Scientist: The target is the Lysozyme inhibitor LprI N-terminal domain-containing protein from Alteromonadales: MTKSNYLLKLTAIVLLTTSQYSFADEACTLAAKATTDEAKRYIQCLDSQIDKAKQAQGSWIQKRKYELTKSQESTGNTQVLPLFMRSIKNNEKYLESACQWRYLIKLPNATTAAISYKLCEIELINQFTESLKHPF

The starting nanobody, numbered sequentially along its chain, is: QVQLQESGGGLVQPGGSLRLSCAASGSTSSIIFMGWYRQPPGKQREWVATITSDGSTYYADSVKGRFAISRDNAKNTVYLQMNDLKPEDTAVYYCNALSPRGLSWGQGTQVTVSS

Backbone model:
């Protein structure tokens, strides 16, 4: 099972890295001398990236939840799935606290503080998703 | 979209008190931060106070001990209780909110502290 999952993941990773499209998602960029309107649009772009990151994380959570449910049915071990679900909840709490100081340190500039928080969100959501992708 | 409406501004004597309100409407379920800022006459906007979704509060040094930010989650309203007001507290006070819909600002409410 673990070796098969590694081969599946390696194949999927290779396919993802070789499946580069000319239709890439628009990257969020902010010029050094951005206007108020440009900063507002940048924040909207970051929020769209956050939504996409949350959707990707949600898919991996469901995949791992399904696999752990099947393992529970096959082995009778009922302790793993609740611990997995607890790790999801604890990650959400960690993200909020870890990103709060990123916001506060940028005050008094509310726009810079908002950007800092949302960039932190994207990073931590993606980090947890990568951990979910590791085979078990 | 989050919409914000401030109220409670007015004219008050030094040493007096006012309570500002900021009612949030629209997509309010995931507001991360709400805060108060002020723009004194002829000066740039400055931060006053922030309240987080978990209820933690933070204040600029110039208002610590005199101002208190609080929240009524049932009404989606944030308050700024301002005590021991001084002439230098004279400003237009703005509320803001950070949410998944971005950073939103109210229209502002005038506070004037004068004899």
């Amino acid at each position: 099972m673990t070796k098969s999952n590694y081969l599946l993941k390696l194949t999927a990773i290779v396919l993802l890295t070789t499946s580069q499209y000319s239709f890439a998602d628009e990257a969020c960029t902010l010029a050094a001398k951005a206007t108020t309107d440009e900063a507002k649009r940048y924040i909207q772009c970051l929020d769209s990236q956050i939504d996409k990151a949350k959707q990707a994380q949600g898919s991996w959570i469901q995949k791992r939840k399904y696999e752990l449910t099947k393992s529970q049915e096959s082995t009778g071990n009922t302790q793993v799935l609740p611990l997995f679900m607890r790790s999801i909840k604890n990650n959400e709490k960690y993200l909020e606290s870890a990103c709060q100081w990123r916001y506060l340190i940028k005050l008094p500039n509310a726009t810079t503080a908002a950007i800092s928080y949302k960039l932190c969100e994207i990073e931590l959501i993606n980090q947890f998703t990568e951990s979910l992708k590791h085979p078990f | 979209q989050v919409q914000l409406q401030e109220s409670g501004g007015g004219l008050v004597q030094p040493g007096g008190s006012l309570r500002l309100s900021c009612a949030a409407s629209g997509s309010t379920s995931s507001i991360i931060f709400m805060g108060w800022y002020r723009q004194p006459p002829g000066k740039q906007r400055e931060w006053v106070a922030t309240i987080t979704s978990d209820g933690s509060t933070y204040y600029a040094d110039s208002v610590k001990g005199r101002f208190a930010i609080s929240r009524d989650n049932a009404k989606n309203t944030v308050y700024l209780q301002m005590n021991d007001l001084k002439p230098e507290d004279t400003a237009v006070y703005y509320c803001n909110a950070l949410s998944p819909r971005g950073l939103s600002w109210g229209q502002g409410t005038q506070v004037t502290v004068s004899s």

Colleague: All the structures and binding effects we discuss are computed predictions, not experimental findings.

Scientist: How does G102T affect recognition of the target?

Colleague: Predicted recognition suffers badly. Gly102, in the binder's CDR3 loop, makes a backbone hydrogen bond to target Asp47, and with threonine there is no reliable binding pose. The loop may need glycine's small size or backbone freedom.

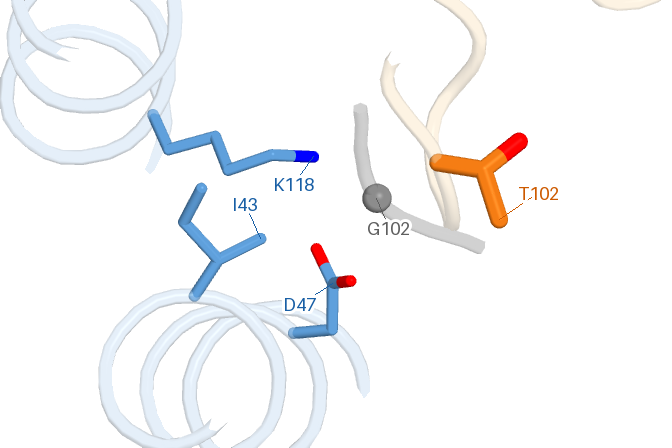
G102T beside target Ile43, Asp47 and Lys118, with the old residue gray, the new one orange and the target's residues blue. Each close-up shows one of several predicted models, with close polar atoms joined by dashes; only those that persist from model to model count as bonds in the text.

Scientist: Should I prioritize L103Y when choosing which binders to make?

Colleague: There is no particular reason to; predicted binding is about the same, so the baseline stays. Leu103 in CDR3 rests against target Ala110. Tyrosine also reaches target Ile43, Thr111 and Ala114, hydrogen bonding to Thr111. Binder Arg101 gains a salt bridge to target Asp51, but binder Gly102 loses its bond to target Asp47, so the gains and losses may cancel.

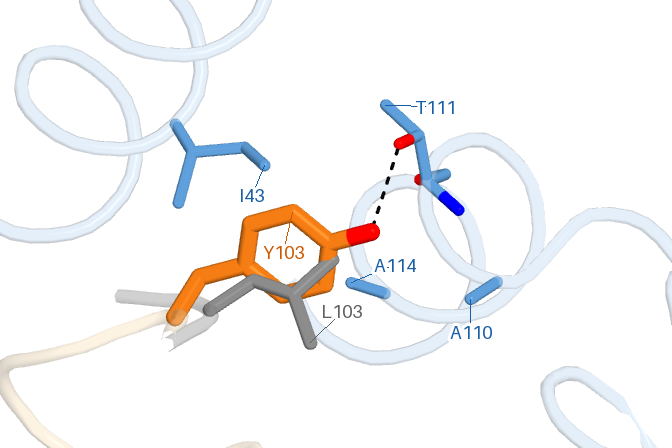
L103Y with target Ile43, Ala110, Thr111 and Ala114.

Scientist: Does I32L+F33R+S53D+Y58F bring stronger binding than the baseline?

Colleague: No, predicted binding weakens greatly. In the baseline's CDR1, Ile32 touches target Tyr117, and Phe33 lies against target Gln100, Tyr103 and Tyr117. In CDR2, Ser53 hydrogen bonds to target Glu96, and Tyr58 meets target Leu104. The mutant cannot be placed with confidence. Arginine may be hard to bury against the aromatic rings, and aspartate may repel target Glu96, but neither effect is isolated.

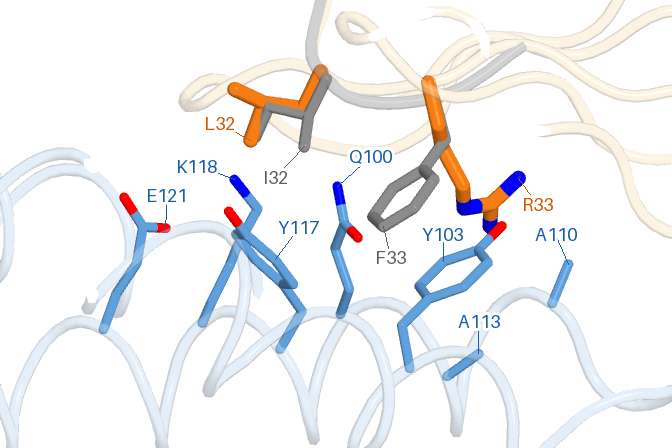
F33R and I32L laid onto the baseline's pose, near target Gln100, Tyr103 and Tyr117.

Scientist: I need a binder at least as good as the baseline. Does F33Y+L98D clear that bar?

Colleague: No, it is predicted to fall far short. Leu98 in CDR3 nestles among target Tyr103, Ala114, Tyr117 and Lys118, sharing both tyrosines with binder Phe33. No convincing complex emerges for the mutant. Burying aspartate's charge in place of leucine is a plausible cost, though the added hydroxyl at position 33 could contribute.

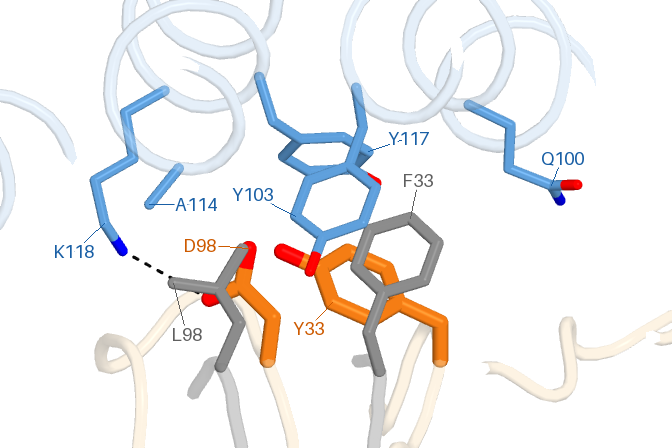
L98D and F33Y with target Gln100, Tyr103, Ala114, Tyr117 and Lys118.

Scientist: Does Y58H+N96L make this a better or a worse binder?

Colleague: A much worse one, by prediction. Binder Tyr58 normally leans on target Leu104, while Asn96 in CDR3 only grazes target Ala110. The mutant's pose is uncertain. The smaller, polar histidine may cover the leucine poorly, but I cannot separate the two mutations.

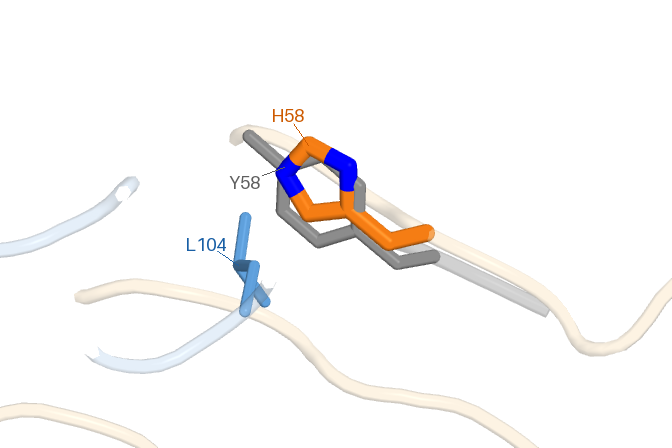
Y58H beside target Leu104.

Scientist: Does Y58R alone enhance binding?

Colleague: No, it reduces predicted binding. It removes the ring that lies against target Leu104 and leaves no dependable pose. That nonpolar side chain probably suits tyrosine's broad face better than a flexible, charged arginine.

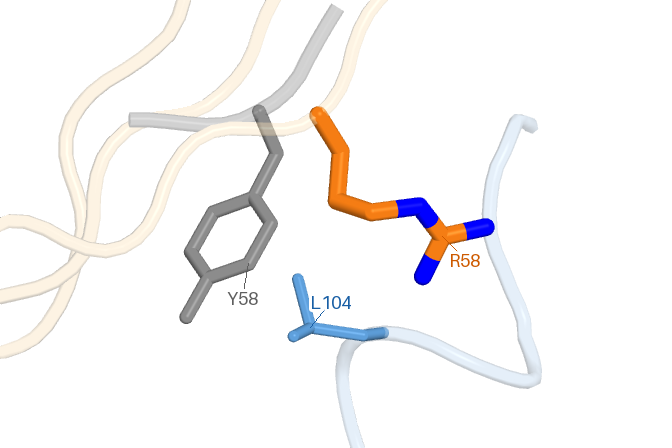
Y58R beside target Leu104.

Scientist: What does F33L do to recognition?

Colleague: Predicted recognition improves, and this becomes the baseline. Where phenylalanine touches target Gln100, Tyr103 and Tyr117, leucine keeps only Tyr103. The contacts alone don't explain the gain, although a smaller hydrophobic side chain may fit more easily.

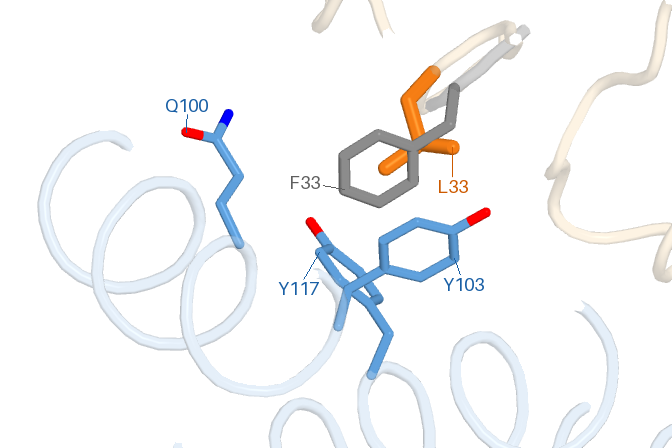
F33L with target Gln100, Tyr103 and Tyr117.

Scientist: Does L33F+S53R+N96S+P100E deserve priority?

Colleague: Not particularly; computed binding is essentially unchanged, and the baseline keeps Leu33. Phenylalanine regains target Gln100 and Tyr117. Binder Arg53 and Glu100 turn glancing contacts into salt bridges with target Glu96 and Lys54, respectively, while binder Ser96 has no steady partner. The bridges may offset the cost of undoing F33L.

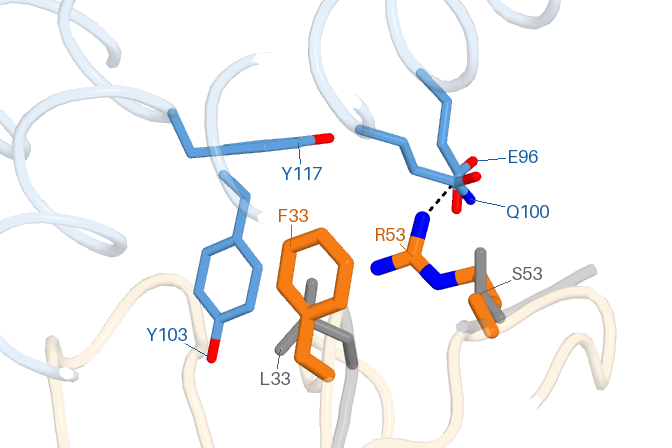
L33F and S53R with target Glu96, Gln100, Tyr103 and Tyr117.

Scientist: Does T52A bind more strongly than the baseline?

Colleague: Yes, stronger binding is predicted, so it is carried forward with F33L. Both threonine and alanine at this CDR2 position sit against target Gln100. Nearby, binder Leu33 now reaches target Tyr117, and binder Asp54 hydrogen bonds to target Gln100, despite approaching the like charge of target Glu96. Trimming the side chain may let the loops settle closer.

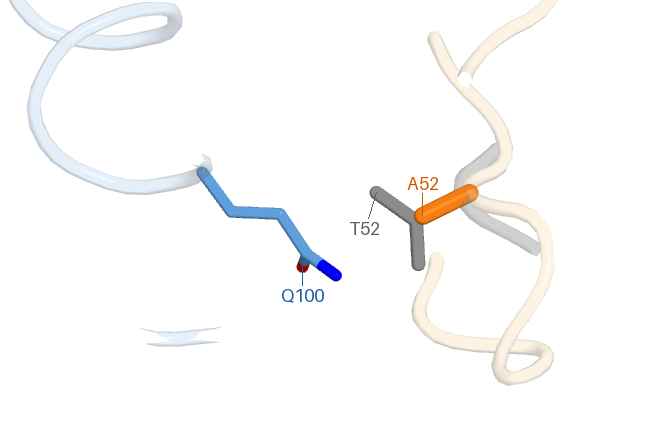
T52A beside target Gln100.

Scientist: Is I32L+L33F+L98P+G102E at least as good as that baseline?

Colleague: No, predicted binding falls far below it. The mutations alter the binder's hydrophobic group around target Tyr103 and Tyr117, along with the glycine bonded to target Asp47, and no trustworthy pose remains. Proline could distort CDR3, and glutamate could repel that aspartate, but the blame cannot be assigned to one mutation.

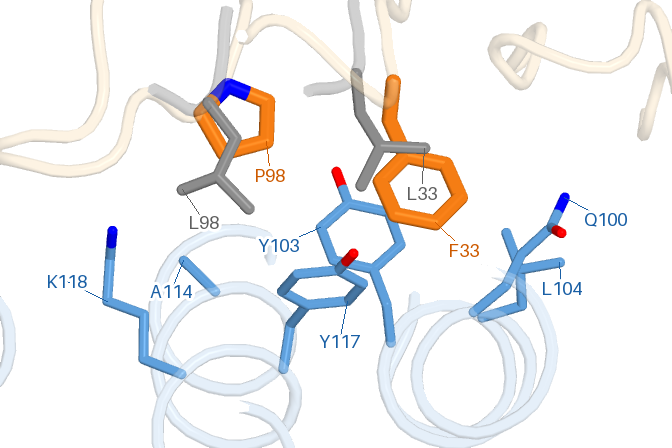
L33F and L98P with target Gln100, Tyr103, Ala114, Tyr117 and Lys118.

Scientist: Is the binder better or worse with D54T?

Colleague: Worse, in the predictions. Threonine removes the negative charge near target Glu96, but it only brushes that residue and target Gln100. The hydrogen bonds to Gln100 from binder Asp54 and Tyr58 both disappear. They seem to be worth more than relief from the repulsion.

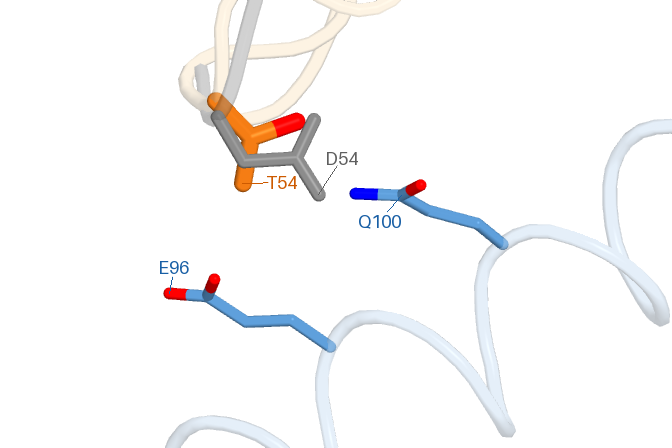
D54T with target Glu96 and Gln100.

Scientist: Does G102M enhance binding?

Colleague: No, it sharply reduces modelled binding. Methionine only skims target Ile43 and Asp47, and glycine's backbone hydrogen bond is lost. Binder Arg101 makes its own backbone bond to target Asp47, and binder Tyr37 gains contact with target Leu107, yet these don't compensate. As with threonine, I suspect that a side chain here disturbs the loop's fit.

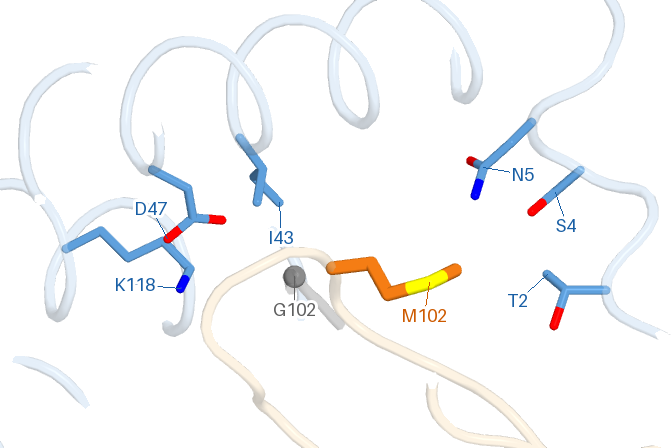
G102M with target residues including Ile43, Asp47 and Lys118.

Scientist: How does recognition respond to I32K+L98V?

Colleague: It is predicted to improve, and both mutations join the baseline. Binder Lys32 keeps the contact with target Tyr117, though it sits near the like charge of target Lys54. Binder Val98 retains only target Ala114 from leucine's partners. Meanwhile, binder Tyr37 and Ser53 gain hydrogen bonds to target Tyr103 and Glu96, respectively, and binder Leu103 reaches target Ala114. The whole interface may seat better, but neither mutation can take sole credit.

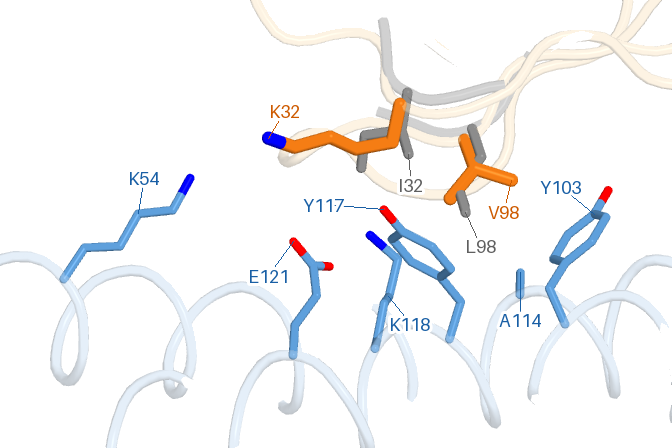
L98V and I32K with target Lys54, Tyr103, Ala114 and Tyr117.

Scientist: Should I put T50G+S53G+S56T+G102T high on my list?

Colleague: No, deprioritize it; expected binding drops steeply. Binder Thr50 and Ser56 hardly engage the target, whereas binder Ser53 and Gly102 hydrogen bond to target Glu96 and Asp47. The mutant has no well-defined pose. G102T is a suspect, given its earlier result alone, and the new glycines may also loosen CDR2.

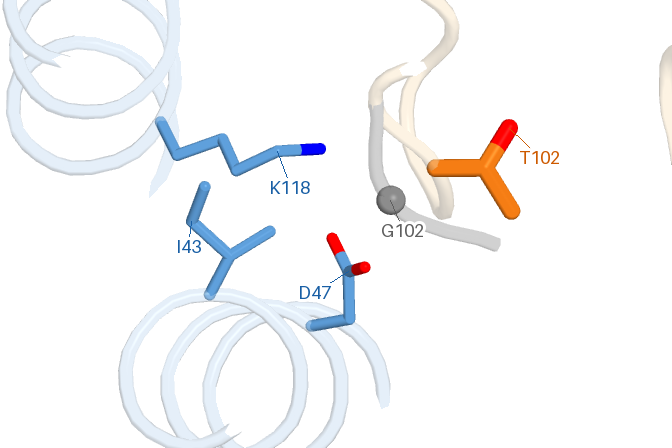
G102T with target Ile43, Asp47 and Lys118.

Scientist: Does K32R+D54E+S56M+L103G give stronger binding than the baseline?

Colleague: No, binding is predicted to be far weaker. With no reliable pose, I can only reason from the old contacts. Glycine removes the side chain covering target Ala110 and Ala114, and the longer glutamate may misplace the hydrogen bond to target Gln100. The bulkier arginine by target Tyr117 and methionine by target Gln100 could also matter.

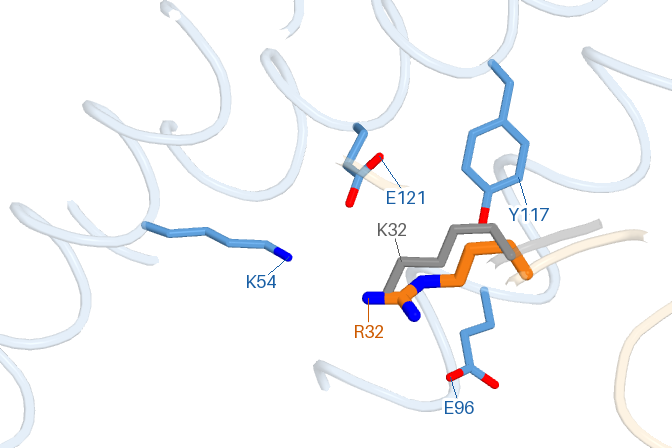
K32R with target Lys54, Glu96, Tyr117 and Glu121.

Scientist: Does S53R+S56N+P100G+R101S at least match the baseline?

Colleague: Yes, it is predicted to surpass it, and it becomes the baseline. Binder Arg53 replaces serine's hydrogen bond to target Glu96 with a salt bridge, and binder Asn56 turns a faint contact with target Gln100 into a hydrogen bond. In CDR3, Gly100 and Ser101 only graze target Asp47, much like their predecessors. Binder Lys32 gains a salt bridge to target Glu121 while nearing the like charge of target Lys118. Better polar pairing may explain the gain, which belongs to the mutations as a set.

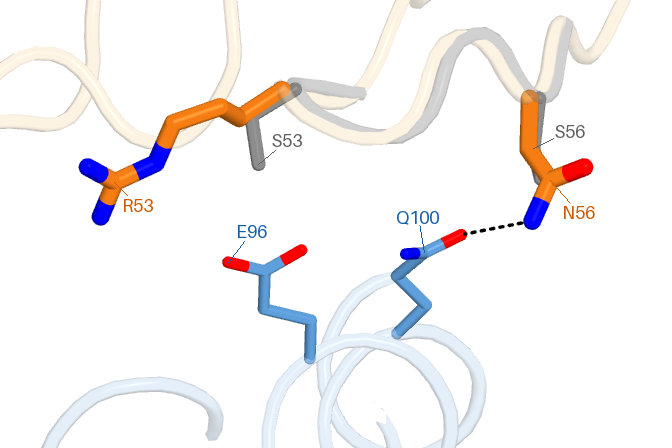
S53R and S56N with target Glu96 and Gln100.

Scientist: Which design comes out best overall?

Colleague: The one carrying I32K+F33L+T52A+S53R+S56N+L98V+P100G+R101S. It has a confidently modelled interface and is predicted to bind far better than the starting nanobody. Its sequence is: QVQLQESGGGLVQPGGSLRLSCAASGSTSSIKLMGWYRQPPGKQREWVATIARDGNTYYADSVKGRFAISRDNAKNTVYLQMNDLKPEDTAVYYCNAVSGSGLSWGQGTQVTVSS

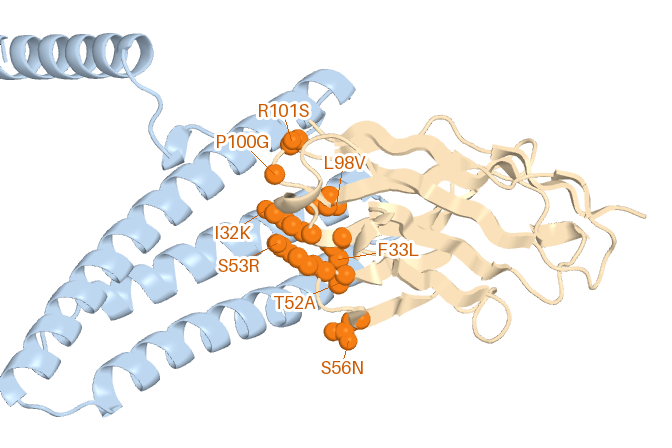
The whole final complex, with the target pale blue, the binder pale orange and side chains that differ from the start as orange spheres.

Scientist: So what does this target want from a binder?

Colleague: The predictions favor modest hydrophobic side chains at the centre, with binder Leu33 and Val98 covering target Tyr103, Ala114 and Tyr117. Larger residues surround them. The binder's framework Tyr37, Trp47 and Trp105 cover target Leu107, Pro108 and Ala110, though no mutant tests them. Binder Tyr58 suits target Leu104, and position 103 of the binder accepts leucine or tyrosine against target Ala110.

Around that core, they favor matched polar partners: binder Lys32 with target Glu121, binder Arg53 with target Glu96, and binder Asp54, Asn56 and Tyr58 hydrogen bonding to target Gln100 beside a small binder Ala52. The binder's Lys32, Arg53, Asn56 and Val98 are supported only in combinations. CDR3 adds backbone hydrogen bonds from Ser99 to target Lys118 and from Gly102 to target Asp47.

The predictions argue against replacing binder Gly102, Asp54 or Tyr58. More tentatively, since these mutations come in groups, they disfavor charge at binder positions 33 and 98, proline at 98 and glycine at 103. Extra contacts alone do not ensure better predicted binding; the favored designs pair compact central side chains with intact hydrogen bonds around them.